Scientist: The target is a DUF4177 domain-containing protein from Bacillota, possibly just one domain of it: MKKYEYVRVSITGLSGRYGYSDGRGVMSPREVIDSYAAKGYSYKGMLPVGLRGSHGAVAEYDLVFETEV

The starting nanobody, numbered sequentially along its chain, is: QVKLEESGGGSVQTGGSLRLTCAASGRTSGIRVMGWFRQAPGKEREFVSGINRYGDYTGYADSVKGRFTISRDNAKNTVDLQMNSLKPEDTAIYYCAAKEEPRLTYREEDYDYWGQGTQVTVSS

Structure prediction before any mutation:
């Protein structure tokens, strides 16, 4: 049976790049993907969540991970 | 089992530059973030800059933005701090720090390994 997990990444104040933040620190999308792979998850892609302001940039993405349970 | 060794400290006049290097040795495969803290006389140790293991995320204290640049060399397991436009306020002992938890963070209590520190002195 497949289980999916989603990690929200957004533009962070540290570098202006997408990252996962829990309010105390930031992981880059690459670090998130590699950390989940080490736990046995497969990275499946990104889901855009919405657009932001006049810039047209995607405000947040969900990184999608799959594992077997 | 992780050893951090700082080098490149010294004395310089206001407006000068120094480059600090931190070499990591031992069981370094678990290190996710490396960075620099500094402690001036009579003050608490403060975050200066940090970099993740990929070099794709860096952070700087507001007081050094635009003047200091952190970089890393994965082949040598080193992290450098290029310090330009130095001011007397930058005088401090600079410590290399590293952590296994992958978030780039600002608080000294989040870091697992520490070097002995290197003195940087900026004269008027």
């Amino acid at each position: 049976m497949k289980k999916y997990e989603y990690v929200r990444v957004s533009i962070t104040g540290l570098s202006g790049r997408y990252g996962y933040s829990d309010g105390r620190g930031v992981m880059s999308p690459r670090e998130v993907i590699d950390s989940y792979a080490a736990k046995g998850y497969s990275y499946k892609g990104m889901l855009p969540v919405g657009l932001r302001g006049s810039h047209g940039a995607v405000a947040e993405y969900d990184l999608v991970f799959e594992t077997e349970v | 089992q992780v050893k951090l060794e700082e080098s490149g400290g010294g004395s310089v006049q206001t407006g000068g530059s120094l480059r600090l290097t931190c070499a990591a040795s031992g069981r370094t495969s678990g290190i996710r973030v490396m960075g620099w803290f500094r402690q001036a006389p009579g003050k608490e140790r403060e975050f200066v800059s940090g970099i993740n293991r990929y070099g794709d995320y860096t952070g700087y204290a507001d007081s050094v933005k635009g003047r200091f640049t952190i970089s890393r060399d994965n082949a040598k397991n080193t992290v450098d701090l290029q310090m330009n436009s130095l001011k007397p306020e930058d005088t401090a002992i600079y410590y290399c720090a590293a952590k296994e938890e992958p978030r780039l963070t600002y608080r000294e209590e989040d870091y697992d390994y520490w070097g002995q520190g290197t003195q940087v002195t900026v004269s008027s």

Colleague: All structures and binding effects here are computed, and none is measured.

Scientist: What does Tyr54Asp do in the binder's CDR2?

Colleague: The starting design has no reliable pose, so Tyr54's contacts are unknown. The mutant is a poorer predicted binder and is just as hard to place.

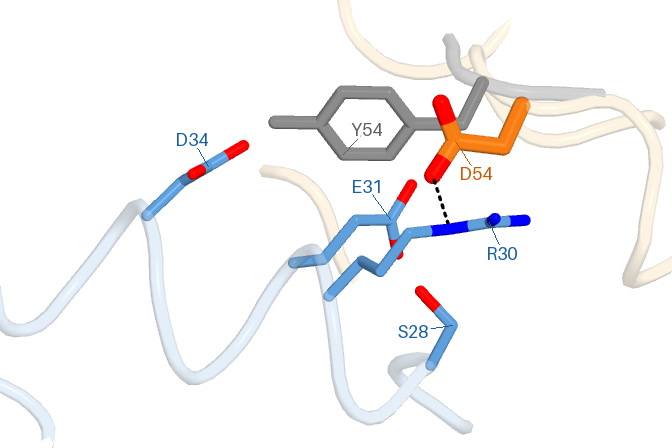
Tyr54Asp near target Arg30, Glu31 and Asp34, with the old side chain gray, the new one orange and target residues blue. Here and below, any dashes link polar atoms that lie close in one sampled model; the description keeps to bonds found in a majority of the models.

Scientist: And Arg103Leu, in CDR3?

Colleague: Predicted binding is about the same. Neither version docks convincingly, which leaves this arginine's role open.

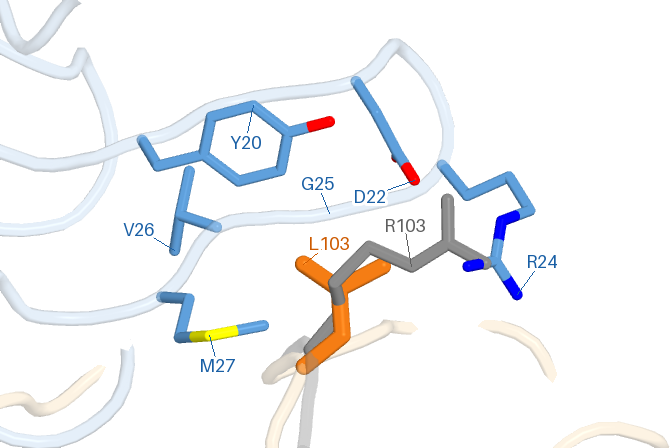
Arg103Leu near target Asp22, Arg24 and Met27.

Scientist: What about Arg53Ile/Arg107Ser, in CDR2 and CDR3?

Colleague: Removing both positive charges is expected to reduce affinity. There is no dependable pose before or after to say why.

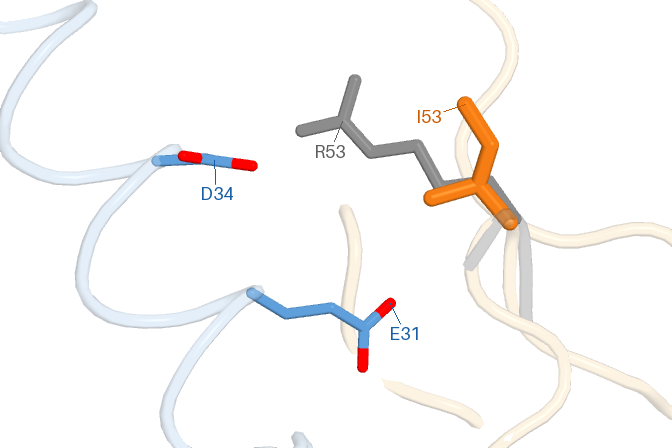
Arg53Ile near target Glu31 and Asp34.

Scientist: How does Tyr54Glu fare?

Colleague: It is a poorer predicted binder, again with no settled pose. Both acids fall short of tyrosine, perhaps through their charge or the missing ring.

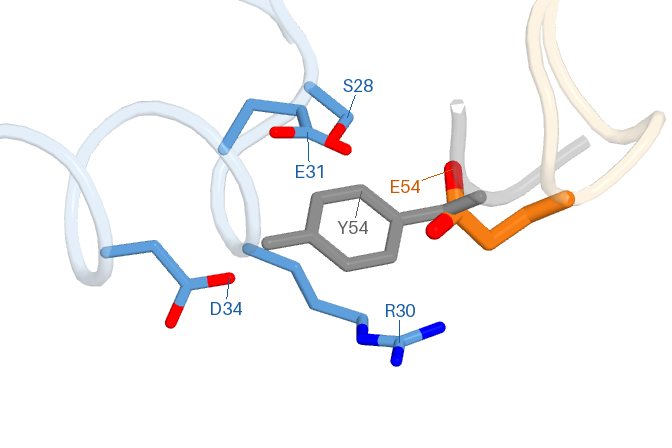
Tyr54Glu near target Arg30, Glu31 and Asp34.

Scientist: And Arg53Ile alone?

Colleague: That is enough to reduce expected affinity, though the pose remains uncertain. The starting design stays the best so far.

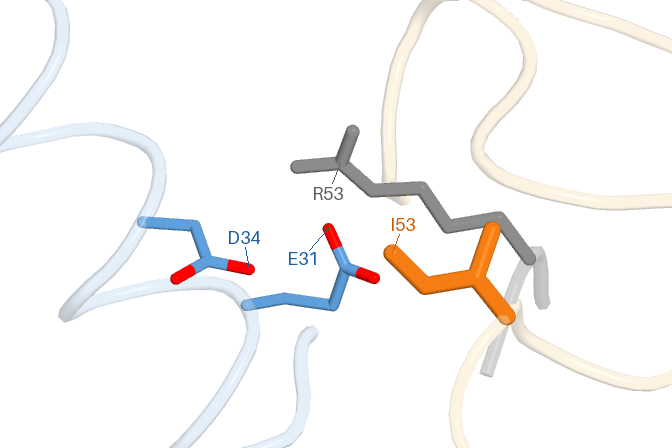
Arg53Ile beside target Glu31 and Asp34.

Scientist: What happens with Thr58Asp in CDR2, where the threonine's contacts are unknown?

Colleague: This is a better predicted binder and becomes the best design so far. A credible pose emerges, with Asp58 forming a salt bridge to target Arg17 and a backbone hydrogen bond to target Ser15. These may help locate CDR2.

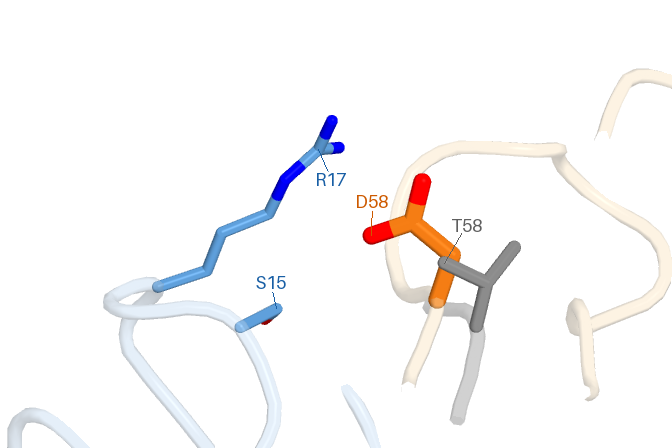
Thr58Asp near target Ser15 and Arg17.

Scientist: Suppose we add Asp110Ser in CDR3. What does the aspartate touch?

Colleague: Nothing on the target consistently. The mutation is expected to enhance affinity greatly, and it carries forward. Ser110 makes no lasting contact either, but the interface shifts. Binder Phe47, in the framework, meets target Leu14, and binder Tyr57 leaves target Val26 to pack and hydrogen-bond with Ser15. Binder Asn52 and Asp56 lose hydrogen bonds to target Ser28. The effect seems indirect, perhaps through loop shape or overall charge.

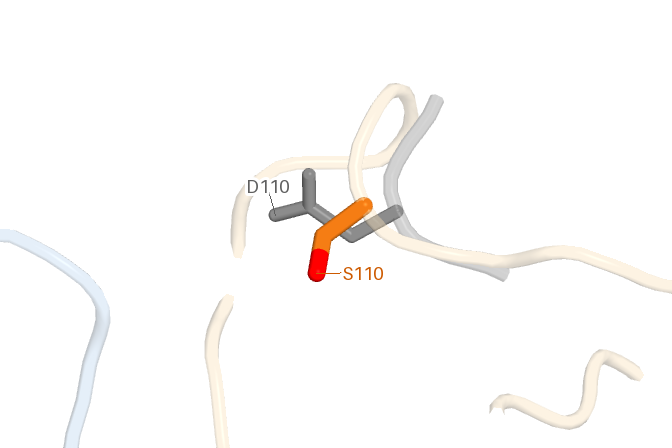
Asp110Ser, with no target residue close enough to draw.

Scientist: What about Tyr54Trp/Tyr106Lys?

Colleague: Tyr54 lies against Arg30 and Glu31 on the target's helix and hydrogen-bonds to its Asp34, while Tyr106 in CDR3 grazes target Leu14. The pair gives a better predicted binder, now the best design so far. Trp54 rests on all three helix residues, Lys106 packs against Leu14, and binder Arg53 gains a salt bridge to Asp34. The broader ring may cover the helix better, but the two mutations' contributions can't be separated.

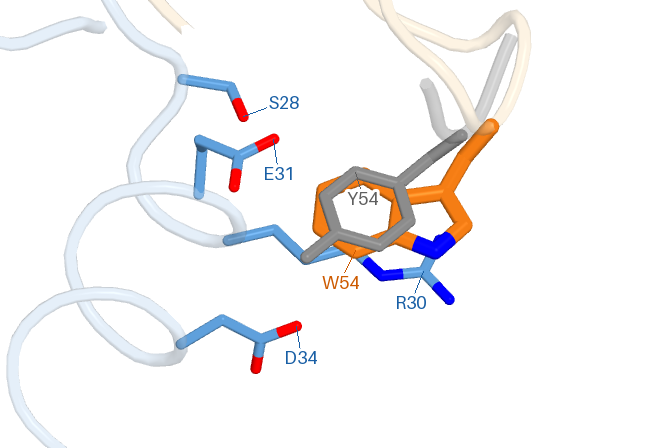
Tyr54Trp near target Arg30, Glu31 and Asp34.

Scientist: What would Tyr57Arg replace in CDR2?

Colleague: A tyrosine that hydrogen-bonds to target Thr12, Ser15 and the Tyr18 backbone, and nestles against Ser15, Arg17, Tyr18, Met27 and Ser28. The mutant is a far poorer predicted binder, with no trustworthy pose. Arginine probably can't reproduce the ring's fit, and would bring positive charge near target Arg17.

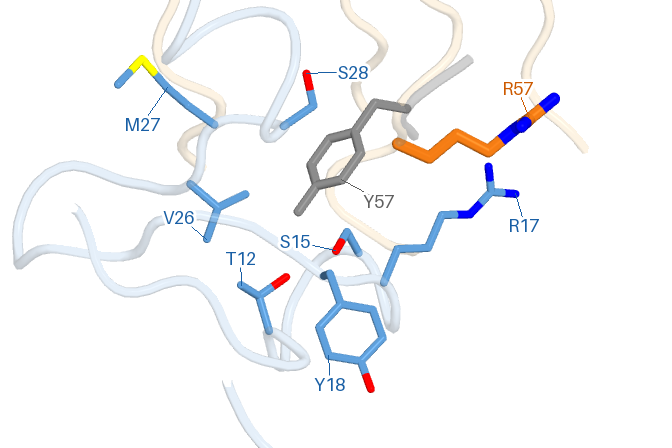
Tyr57Arg laid onto the earlier design's pose, near target Thr12, Ser15, Arg17 and Tyr18.

Scientist: And Tyr57Ile, at that same site?

Colleague: Expected affinity drops sharply, and the pose again becomes unreliable. Isoleucine has neither a flat ring nor a hydroxyl, so hydrophobicity alone appears insufficient.

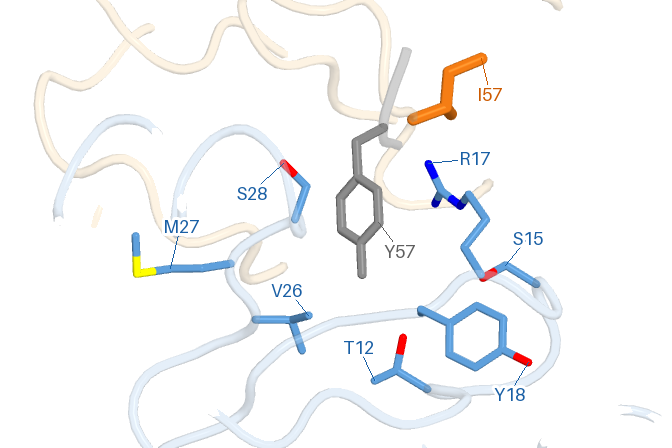
Tyr57Ile near target Thr12, Ser15, Tyr18 and Met27.

Scientist: How about Trp54Lys, where the ring covers target Arg30, Glu31 and Asp34?

Colleague: It is a poorer predicted binder. Lys54 still touches Arg30 and Glu31 and forms a salt bridge with Asp34, but binder Arg53 loses its bridges to both acids. Binder Tyr57 also loses its hydrogen bond to target Ser15. Gains elsewhere in CDR2, with target Ser15, Val26 and Ser28, apparently don't compensate.

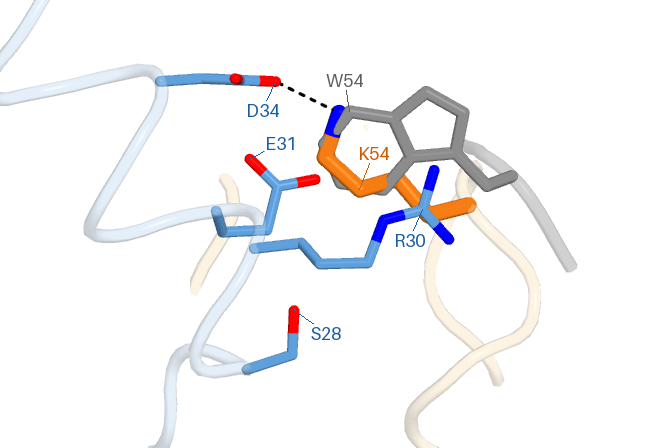
Trp54Lys near target Arg30, Glu31 and Asp34.

Scientist: Asp58 pairs with target Arg17. What does Asp58Phe do?

Colleague: Expected affinity is essentially unchanged, so Asp58 stays. The phenylalanine packs against Arg17, binder Tyr57 picks up target Val26, and binder Glu101 forms a salt bridge with target Arg24. Arginine can partner rings as well as acids, which may explain the tie.

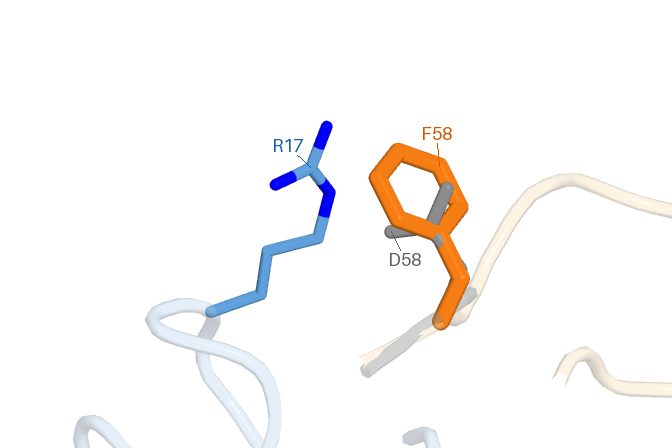
Asp58Phe beside target Arg17.

Scientist: And Trp54Met, on that three-residue helix patch?

Colleague: It is expected to reduce affinity. Met54 reaches only target Arg30, binder Arg53 again loses both salt bridges, and binder Pro102 comes off target Glu31. With the lysine result, this suggests that a broad ring helps hold its neighbors against the helix.

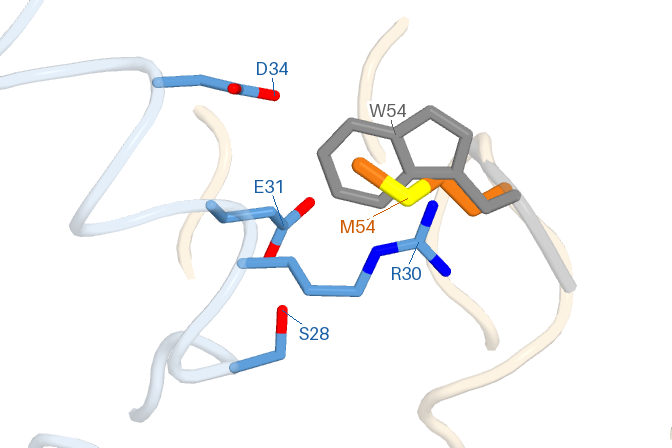
Trp54Met near target Arg30, Glu31 and Asp34.

Scientist: What about Tyr57Trp/Arg103Gly?

Colleague: Tyr57 has its hydrogen-bond network around target Thr12, Ser15 and Tyr18. Arg103 lies along target Asp22, Arg24, Gly25 and Met27, forming a salt bridge with Asp22 despite Arg24's positive charge nearby. Together the mutations make a much poorer predicted binder. Trp57 still packs, extending to target Gly19 and Pro29, but makes none of those hydrogen bonds. Gly103 offers only a backbone hydrogen bond to target Glu31. Binder Arg53 loses its bridge to Glu31, and binder Leu104 leaves target Val26, despite some new contacts elsewhere. Either mutation could be responsible, or both.

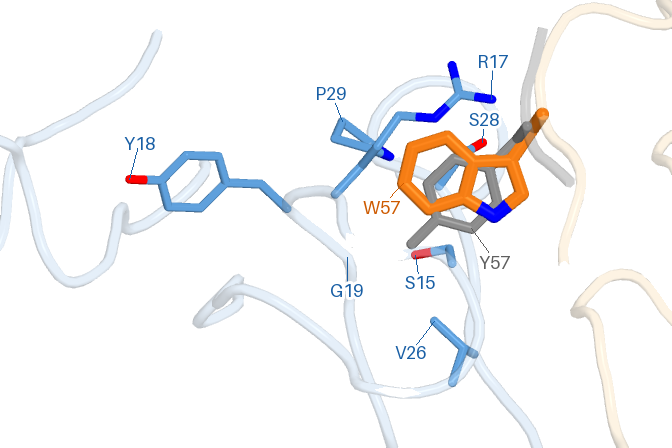
Tyr57Trp near target Ser15, Arg17, Tyr18, Gly19 and Pro29.

Scientist: Thr105 in CDR3 only brushes target Leu14, Arg24 and Gly25. How does Thr105Phe compare?

Colleague: It is a poorer predicted binder. The ring settles against target Gly23, Arg24 and Gly25, but binder Leu104 loses its packing with target Leu14 and Val26, and binder Arg107 loses its hydrogen bond to the Gly23 backbone. The added bulk probably displaces the loop.

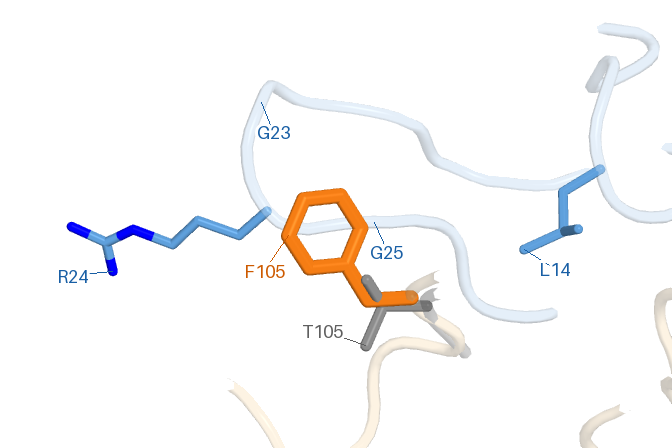
Thr105Phe near target Leu14, Gly23, Arg24 and Gly25.

Scientist: And Gly59Asn in CDR2, where glycine lightly contacts target Leu14 and Ser15?

Colleague: That is expected to reduce affinity substantially. Asn59 finds no consistent partner, binder Phe47 loses Leu14, and binder Tyr57 trades Ser15 for target Val26. This undoes contacts that arrived with Asp110Ser. Glycine probably leaves room for the target's loop to come close.

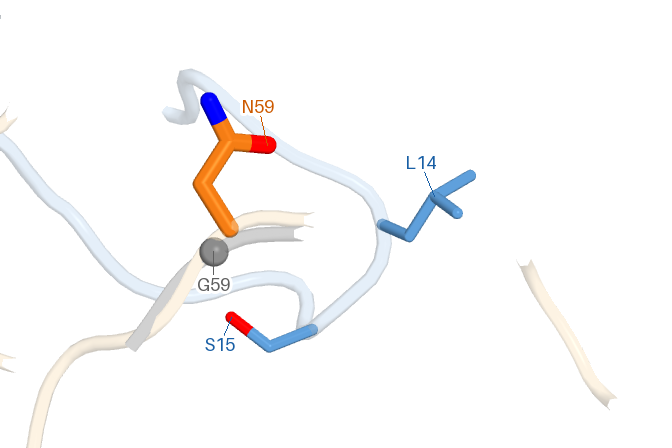
Gly59Asn near target Leu14 and Ser15.

Scientist: What happens with Trp54Tyr/Leu104Pro?

Colleague: Trp54 covers the helix patch, while Leu104 in CDR3 sits against target Leu14 and Val26 and shares a backbone-to-backbone hydrogen bond with Val26. The mutant is a far poorer predicted binder and can't be placed reliably. Proline is the likelier cause, since it lacks a backbone NH and constrains the loop, and earlier designs docked with Tyr54. Neither mutation is isolated here, though.

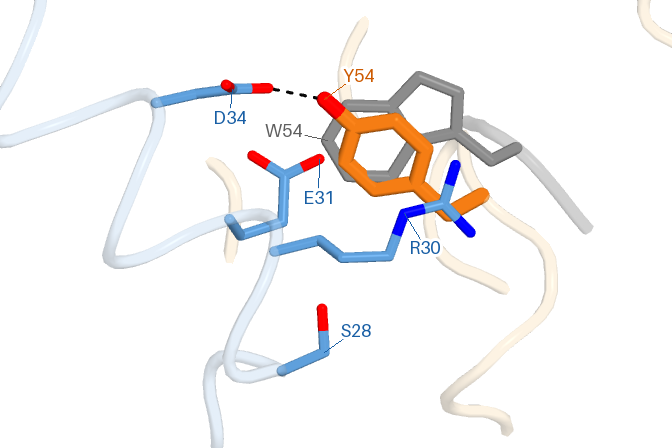
Trp54Tyr near target Arg30, Glu31 and Asp34.

Scientist: Which design comes out best overall?

Colleague: Tyr54Trp/Thr58Asp/Tyr106Lys/Asp110Ser is a far better predicted binder than the start, with a moderately confident interface. Its sequence is: QVKLEESGGGSVQTGGSLRLTCAASGRTSGIRVMGWFRQAPGKEREFVSGINRWGDYDGYADSVKGRFTISRDNAKNTVDLQMNSLKPEDTAIYYCAAKEEPRLTKREESYDYWGQGTQVTVSS

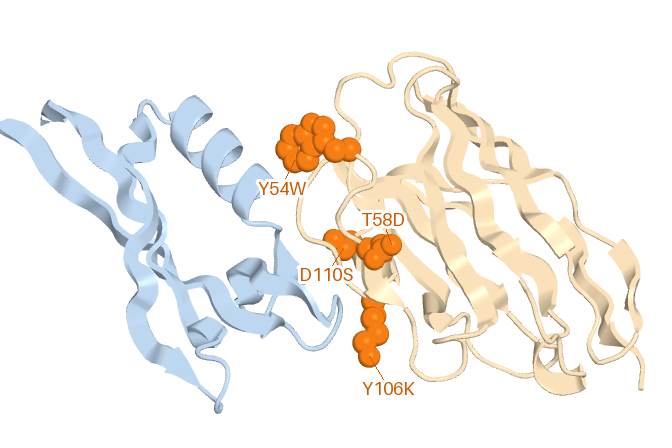
The final complex, with the target pale blue, the binder pale orange and side chains that differ from the start as orange spheres.

Scientist: So what does this target want from a binder?

Colleague: In CDR2, the predictions favor tyrosine at 57, combining a flat ring with hydrogen bonds, and glycine at 59, beside the target's Leu14 and Ser15. Position 58 accepts either aspartate or phenylalanine against target Arg17. The target's helix is best met by tryptophan at 54 and surrounding charge pairs: binder Arg53 with Glu31 and Asp34, binder Arg32 with Glu31, and binder Asp56 with Arg30.

In CDR3, the model has Arg103 pairing with target Asp22, and Leu104 providing hydrophobic packing and a backbone bond at target Val26, though neither is shown to be essential on its own. Binder Phe47, Leu104 and Lys106 gather around target Leu14. Away from the interface, serine is strongly favored over aspartate at 110.

The predictions disfavor acids or slender, flexible side chains at 54, a bulky ring at 105, replacing Arg53, Tyr57 or Gly59, and probably proline at 104. A new contact seems to help only if the neighboring ones survive.